# Substitutions in a nanobody directed at a PTS EIIB type-3 protein

The target is a PTS EIIB type-3 domain-containing protein from Bacilli.

Target sequence: MANILLCCNEGMSTSFLVKKMQEVADANGLKVKIWAVSEPKVDTESKEADVVLLGPQIAFMRDTIAERLGTRIPVQAINAEDFGRLNASKILKEGLMLIRKNREEKGE

Starting nanobody, numbered sequentially rather than by an antibody scheme: EVQLVESGGGQVETGGSLRLSCQASGSTSSIYLIAWFRQRPGKEREFVATIFIGDGFTTYGSSVKGRFTISRDNAKSTVYLQMNSLKPEDTAVYYCYAYSKSGESWGQGTQVTVSS

Folding the sequences together gives this model.
Amino acid sequence: MANILLCCNEGMSTSFLVKKMQEVADANGLKVKIWAVSEPKVDTESKEADVVLLGPQIAFMRDTIAERLGTRIPVQAINAEDFGRLNASKILKEGLMLIRKNREEKGE
Amino acid sequence: EVQLVESGGGQVETGGSLRLSCQASGSTSSIYLIAWFRQRPGKEREFVATIFIGDGFTTYGSSVKGRFTISRDNAKSTVYLQMNSLKPEDTAVYYCYAYSKSGESWGQGTQVTVSS
Repeated sequence: MANILLCCNEGMSTSFLVKKMQEVADANGLKVKIWAVSEPKVDTESKEADVVLLGPQIAFMRDTIAERLGTRIPVQAINAEDFGRLNASKILKEGLMLIRKNREEKGE
Repeated sequence: EVQLVESGGGQVETGGSLRLSCQASGSTSSIYLIAWFRQRPGKEREFVATIFIGDGFTTYGSSVKGRFTISRDNAKSTVYLQMNSLKPEDTAVYYCYAYSKSGESWGQGTQVTVSS
């Protein structure tokens, strides 16, 4: 099971992207949980996450958020073009790759 | 349902400007985003720009960033694409796209031709 947390600015819902990403995962038989929160909730919600993907609107906060969360899980901004065109397949693949890379690094 | 009608296409010289309009009608209060895509003959449809209705966030394809601007009329269900510094490779049919509660909607397209 891979737990993917999407984080956006406070004034925006990304429920549309969660829905599309879950559809891609289901169609490929992937066991994932995907949900989205606004930035003020990311510290609490990330406790159950394997990766945090930031909406491009808050990409500038990536380093600050990563420092607050430590090295436990990866934090990455979603590519703005992929986000704008709703490229759920690419976003999902990149999230899963970050989880795999993190687990490999920690398996040492 | 959401219906989309594009307008403002035409012919312009290299370096010129053109403004496209996309008028949305129907269930417009359920729209999450409006975007522009374009298609050159024999090529795949490519992403141009998106505006998110909720927070007004905009994003652009790399080939148009810095030259094109997407915007929305506050009082109307109309989205614009301002195209500046046009190049021959911008020649394409431009399609308006909406993603809403009811799914995806596409316009019929408007031709933009940039001459040397």

All structures and binding outcomes here come from prediction, and none is measured.

## 1. Tyr32→Phe

Binder Tyr32, in CDR1, lies against target Phe16. Tyr32→Phe is of interest because it is predicted to impair binding, so the starting design remains the reference, the best design so far. The new ring still meets Phe16, but binder Phe52 and Asp55 lose contact with target Met12. The hydroxyl may help position the binding loops.

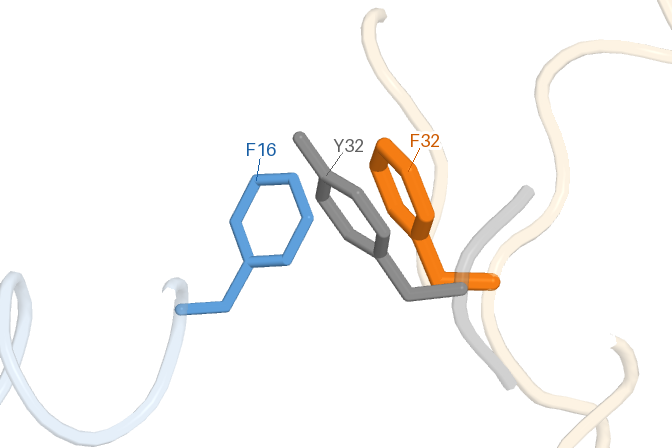
Tyr32→Phe beside target Phe16, with the old side chain gray, the new one orange and the target blue. Each close-up shows one of several predicted models, with close polar atoms joined by dashes; some don't hold up in repeat predictions, and the text doesn't count them.

## 2. Leu33→Met

Binder Leu33, also in CDR1, touches Leu86 in a target loop. There is reason to expect that Leu33→Met strengthens binding, and the variant becomes the reference. Methionine keeps the same partner, and its flexible, unbranched chain may fit this nonpolar spot more comfortably.

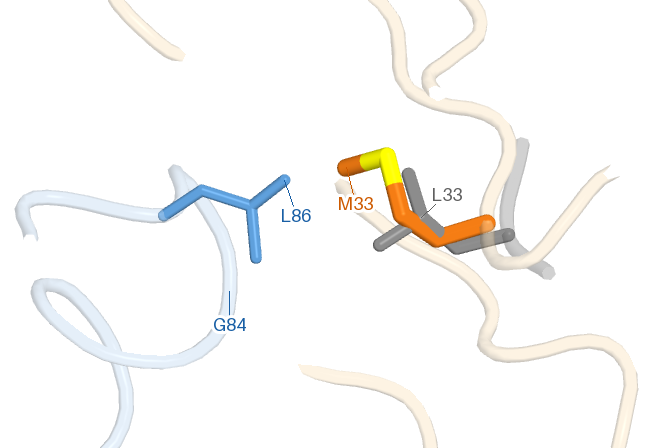
Leu33→Met with target Gly84 and Leu86.

## 3. Phe57→Tyr, Thr59→Ile and Glu104→Asp

In the reference's CDR2, Phe57 contacts target Pro56 and Gln57, and Thr59 contacts target Ala80. In CDR3, Glu104 forms a salt bridge with target Lys20. Following Phe57→Tyr, Thr59→Ile and Glu104→Asp, the target is predicted to be bound better than by the reference, and all three are carried forward.

The earlier contacts persist, while Tyr57 adds target Met12 and Ile59 adds target Gly84. Broader packing may explain the gain, but no single substitution can be credited.

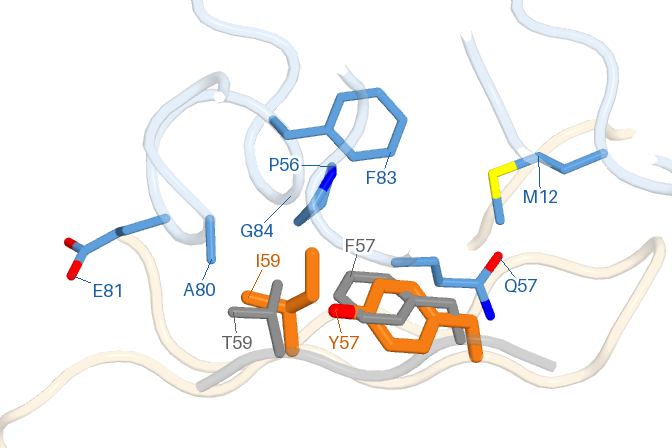
Thr59→Ile and Phe57→Tyr with target Met12, Pro56, Gln57, Ala80 and Gly84.

## 4. Tyr32→Ser

Tyr32→Ser removes the binder ring that rests on target Phe16. The substitution merits attention because it weakens predicted binding, and it is not kept. Serine still reaches Phe16 but offers less surface. Since phenylalanine also falls short, the position appears to favor a ring and a hydroxyl together.

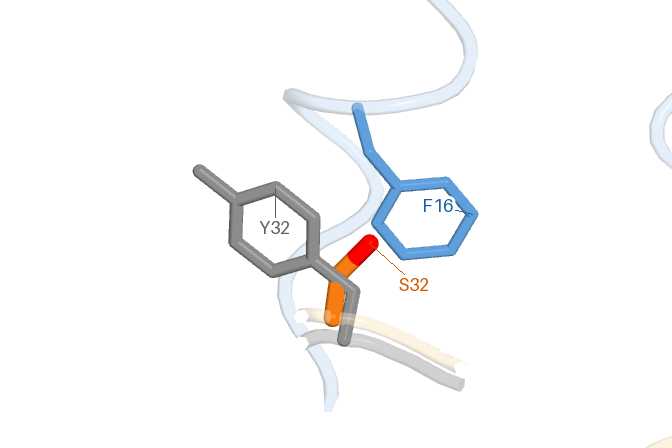
Tyr32→Ser beside target Phe16.

## 5. Ile59→Leu

Binder Ile59 sits against Ala80 and Gly84 in a target helix. Ile59→Leu is expected to make binding weaker, so isoleucine stays. Leucine keeps both partners and adds target Phe83, so the contacts alone do not explain the loss. Isoleucine's branching near the backbone may suit the site better.

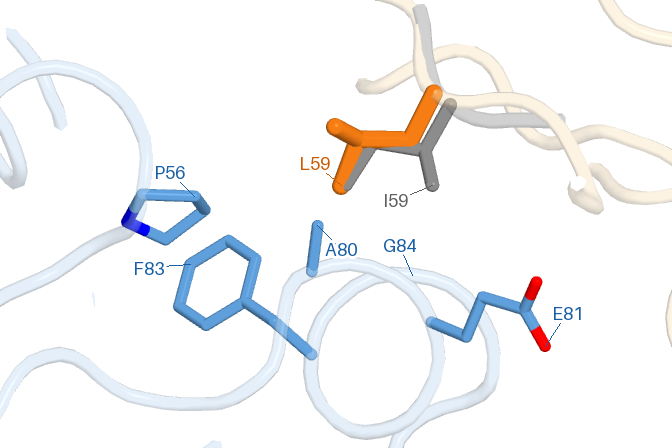
Ile59→Leu with target Ala80, Phe83 and Gly84.

## 6. Tyr99→Gln

Binder Tyr99, in CDR3, spans the target's helical Phe16 and Lys20 and its loop residue Leu86. After Tyr99→Gln, modelled binding is far worse than that of the reference, which stands. The variant cannot be placed reliably on the target. Glutamine presumably lacks the broad, flat surface needed to cover this patch.

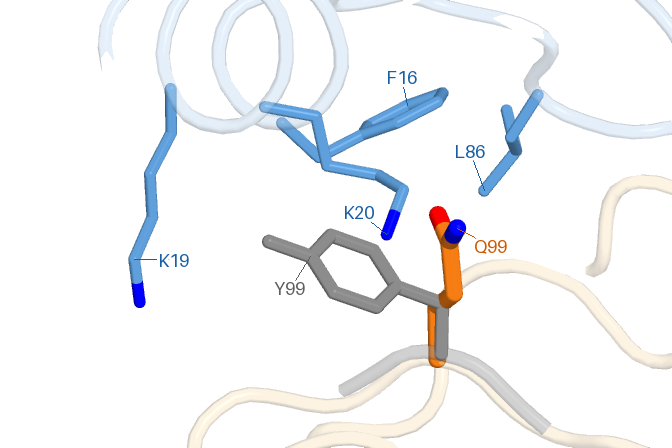
Tyr99→Gln laid onto the earlier design's pose, with target Phe16, Lys19, Lys20 and Leu86.

## 7. Tyr99→Ala

Tyr99→Ala leaves a methyl group in place of the binder ring that meets target Phe16, Lys20 and Leu86. The step is notable for a large drop in computed binding, and tyrosine is retained. Ala99 touches only Phe16, which binder Phe52 no longer contacts. Binder Asp55 gains a hydrogen bond to target Asn9, apparently too little to offset the lost packing.

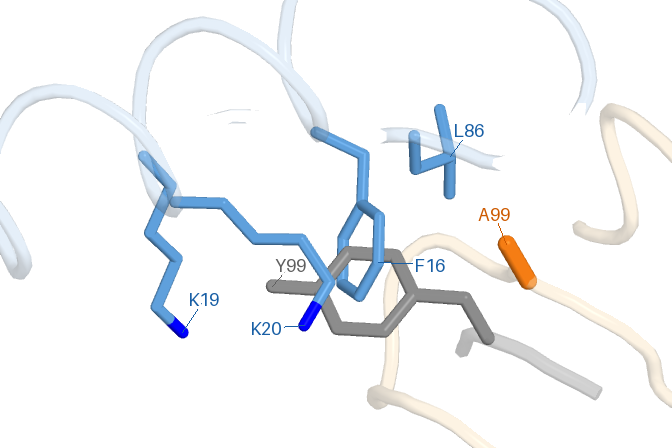
Tyr99→Ala with target Phe16, Lys19, Lys20 and Leu86.

## 8. Tyr57→Asn

Binder Tyr57 covers the target loop residues Met12, Pro56 and Gln57. There is reason to expect weaker binding from Tyr57→Asn, and the reference is unchanged. Asparagine contacts Gln57 and hydrogen-bonds to it, but gives up Met12 and Pro56. Covering those nonpolar side chains seems to matter more than the new polar bond.

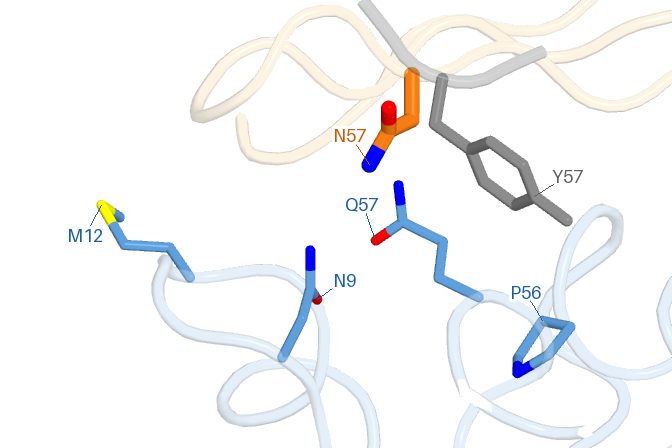
Tyr57→Asn with target Asn9, Met12, Pro56 and Gln57.

## 9. Tyr57→Ser

Tyr57→Ser shortens the same binder side chain, which lies across target Met12, Pro56 and Gln57. Following this substitution, the target is predicted to be bound less well, so Tyr57 remains. Serine only grazes Gln57, suggesting that a hydroxyl cannot stand in for the reach of the ring.

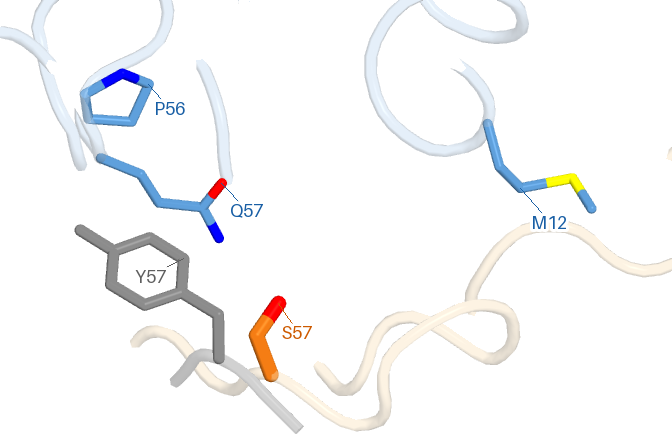
Tyr57→Ser with target Met12, Pro56 and Gln57.

## 10. Met33→Phe

Binder Met33 rests against target Leu86. Met33→Phe is instructive because it greatly impairs predicted binding, and it is discarded. The nanobody adopts a different pose, with Phe33 on target Phe83 and Gly84. A rigid ring probably does not fit the space that accepts leucine or methionine.

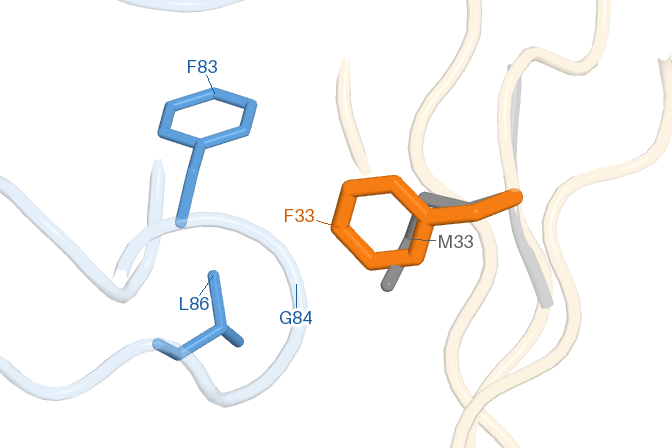
Met33→Phe with target Phe83, Gly84 and Leu86, the old binder laid onto the new pose.

## 11. Tyr97→Ile

Binder Tyr97, in CDR3, makes only glancing contact with target Lys20 and Leu86. Tyr97→Ile is expected to make binding much weaker and is not adopted. Isoleucine has no consistent target contact. Binder Phe52 also loses target Phe16, while target Lys20 loses both its packing with Tyr99 and its salt bridge with Asp104. Tyr97 may therefore brace the residues that engage the target directly.

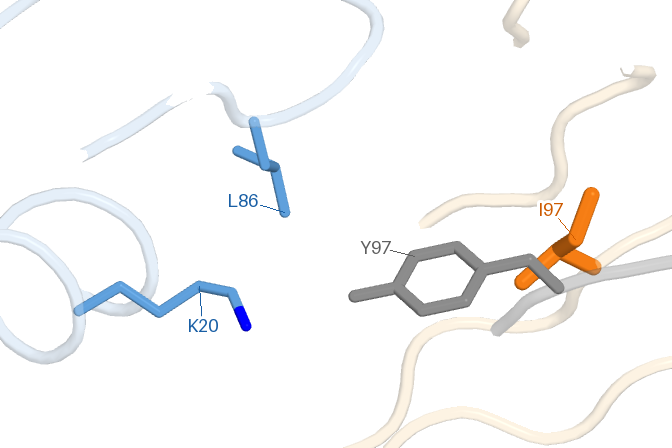
Tyr97→Ile with target Lys20 and Leu86.

## 12. Asp55→Tyr, Tyr57→Ser and Tyr99→Glu

Binder Asp55, in CDR2, brushes target Asn9, Met12 and Gln57. Tyr57 covers target Met12, Pro56 and Gln57, and Tyr99 meets target Phe16, Lys20 and Leu86. With Asp55→Tyr, Tyr57→Ser and Tyr99→Glu, computed binding falls far below the reference, and none is kept. No dependable pose emerges. Losing the rings at 57 and 99 is a plausible cause, though the individual effects cannot be separated here.

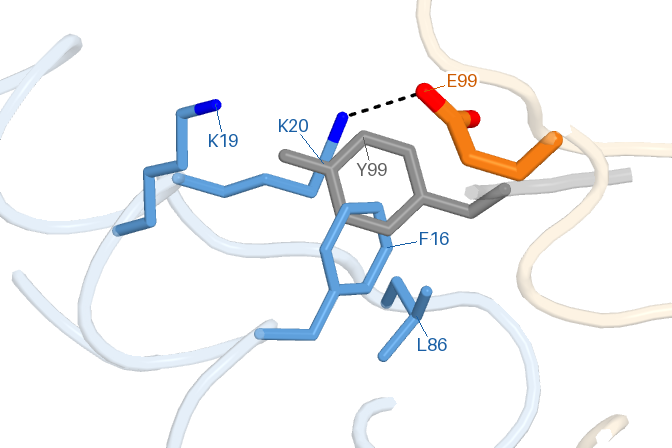
Tyr99→Glu with target Phe16, Lys19, Lys20 and Leu86.

## 13. Tyr99→Ile

Tyr99→Ile puts a branched aliphatic chain where the binder contacts target Phe16, Lys20 and Leu86. It deserves note because modelled binding is much poorer, leaving the reference in place. The nanobody docks differently, with Ile99 against target Met12, Thr14 and Phe83. Nonpolar character alone seems insufficient to hold the original arrangement.

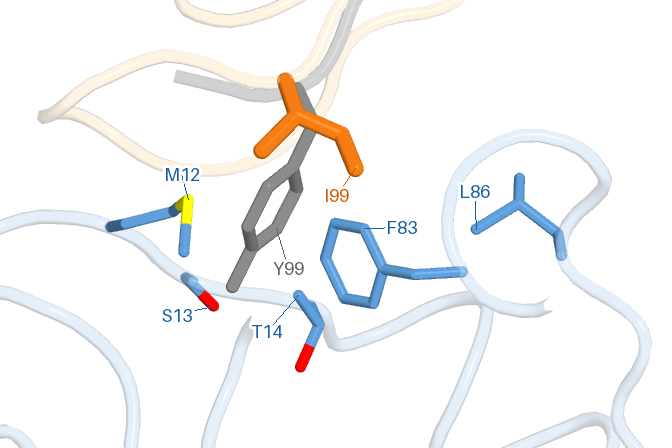
Tyr99→Ile with target Met12, Thr14, Phe83 and Leu86, the old binder laid onto the new pose.

## 14. Thr50→Met

Binder Thr50, in CDR2, sits against target Gly84 and hydrogen-bonds to its backbone. There are grounds to expect far weaker binding from Thr50→Met, so threonine stays. The variant's placement is uncertain. Methionine lacks the hydroxyl for that bond and is probably too long for such a close approach to the target backbone.

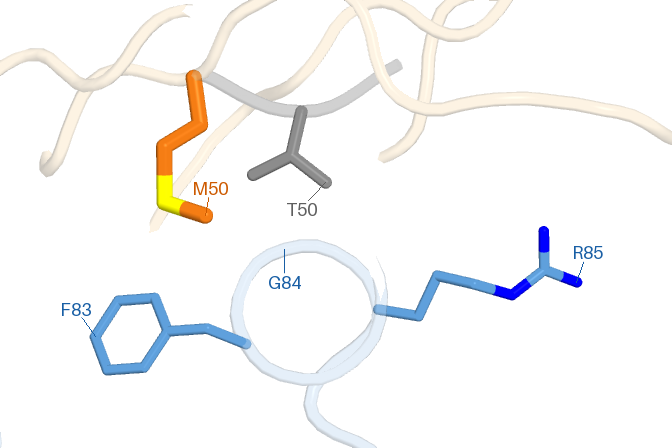
Thr50→Met with target Phe83, Gly84 and Arg85.

## 15. Tyr99→Leu

Tyr99→Leu replaces the binder ring lying on target Phe16, Lys20 and Leu86. After this substitution, the target is predicted to be bound far less well, and the reference holds. No reliable binding mode is found. Together with glutamine, alanine and isoleucine, leucine points to a need for tyrosine's ring, its hydroxyl or both.

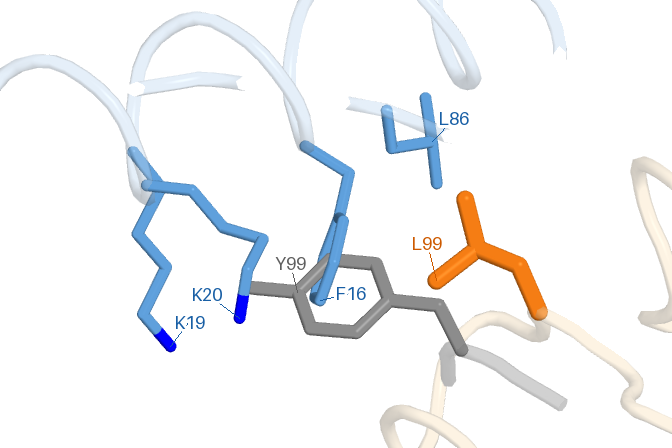
Tyr99→Leu with target Phe16, Lys19, Lys20 and Leu86.

## 16. Ile59→Phe, Tyr97→Trp and Tyr99→Ile

Binder Ile59 contacts target Ala80 and Gly84. Tyr97 skims target Lys20 and Leu86, and Tyr99 rests on both of those and on target Phe16. Combining Ile59→Phe, Tyr97→Trp and Tyr99→Ile is informative because it sharply reduces predicted binding, and the set is dropped. The pose is too uncertain to assign contacts. Tyr99→Ile alone could account for the loss, so little follows about the other two.

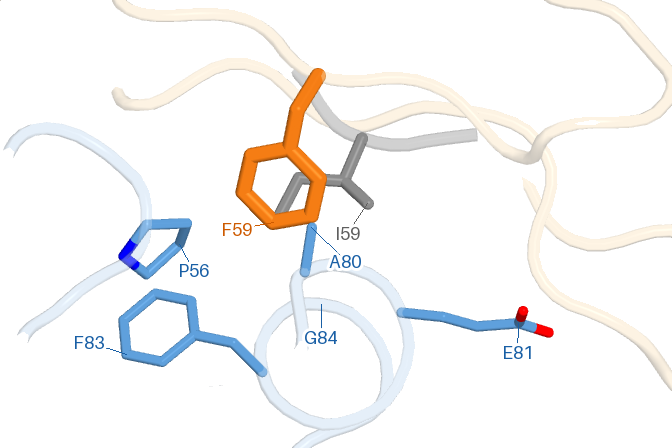
Ile59→Phe with target Ala80, Glu81, Phe83 and Gly84.

## 17. Tyr32→His, Tyr57→Ser and Ile59→Leu

Binder Tyr32 touches target Phe16, Tyr57 covers target Met12, Pro56 and Gln57, and Ile59 meets target Ala80 and Gly84. Tyr32→His, Tyr57→Ser and Ile59→Leu together are expected to weaken binding greatly and are not carried forward. The complex has no well-defined pose. The serine and leucine substitutions are each unfavorable alone, so their costs may accumulate, while histidine's share is unknown.

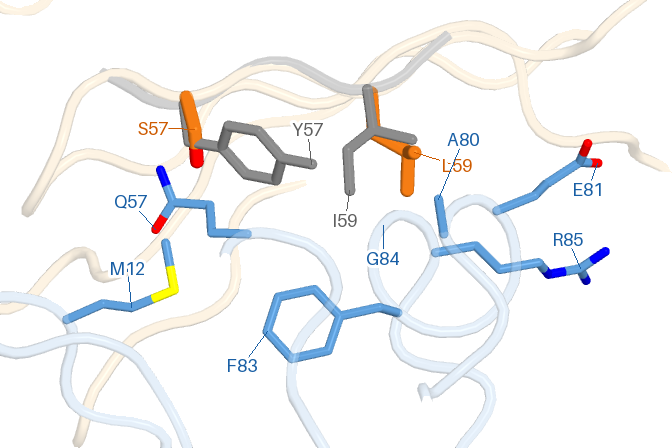
Ile59→Leu and Tyr57→Ser laid onto the earlier design's pose, with target Met12, Gln57, Ala80 and Gly84.

## 18. Asp104→Gly

Binder Asp104 forms a salt bridge with target Lys20. Following Asp104→Gly, predicted binding is far worse than for the reference, so aspartate is kept. Glycine makes no lasting contact with the target. The missing charge pair is the likely cause, and added backbone flexibility may also loosen CDR3.

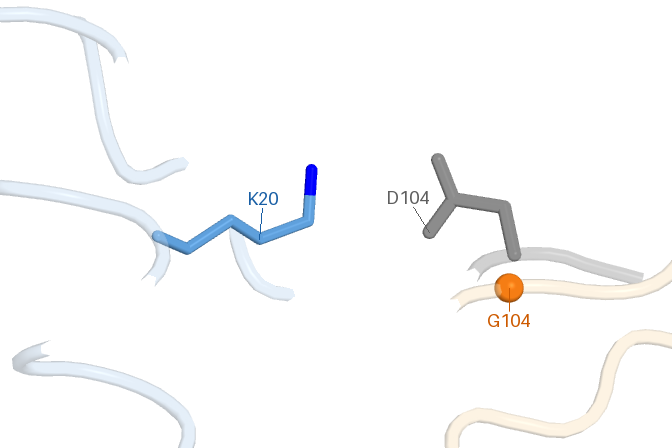
Asp104→Gly beside target Lys20.

## The resulting design

The best design comes from step 3 and carries Leu33→Met, Phe57→Tyr, Thr59→Ile and Glu104→Asp. It is predicted to bind far better than the starting nanobody, with moderate confidence in the modelled interface.

Final sequence: EVQLVESGGGQVETGGSLRLSCQASGSTSSIYMIAWFRQRPGKEREFVATIFIGDGYTIYGSSVKGRFTISRDNAKSTVYLQMNSLKPEDTAVYYCYAYSKSGDSWGQGTQVTVSS

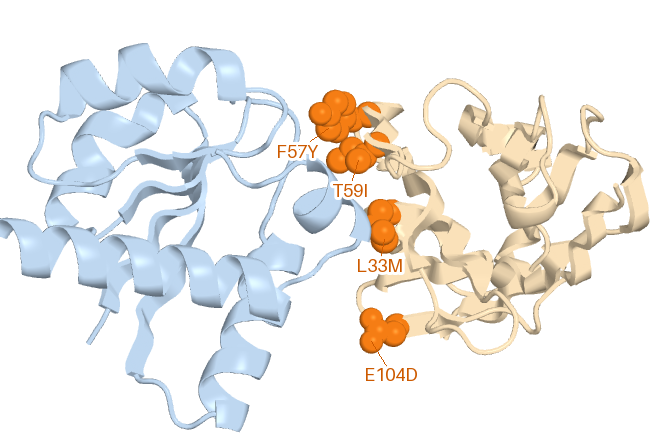
The final complex, with the target pale blue, the binder pale orange and the side chains that differ from the start as orange spheres.

## What the predictions favor

Around target Phe16, Lys20 and Leu86, the predictions favor tyrosines at binder positions 32 and 99, a flexible methionine at 33 and an acidic side chain at 104. They also favor Tyr97, apparently as a support for this group.

Along the target helix bearing Ala80 and Gly84, they favor a small hydrogen-bonding threonine at binder position 50 and isoleucine over leucine at 59. An aromatic ring at 57 suits target Met12, Pro56 and Gln57. Binder Phe52 covers target Met12, Phe16, Phe83 and Gly84, and framework Phe37 and Phe47 meet target Arg85, although no step tests these rings.

The predictions argue against nonaromatic replacements at binder position 99, small polar residues at 32 or 57, phenylalanine at 33, methionine at 50, isoleucine at 97 and glycine at 104.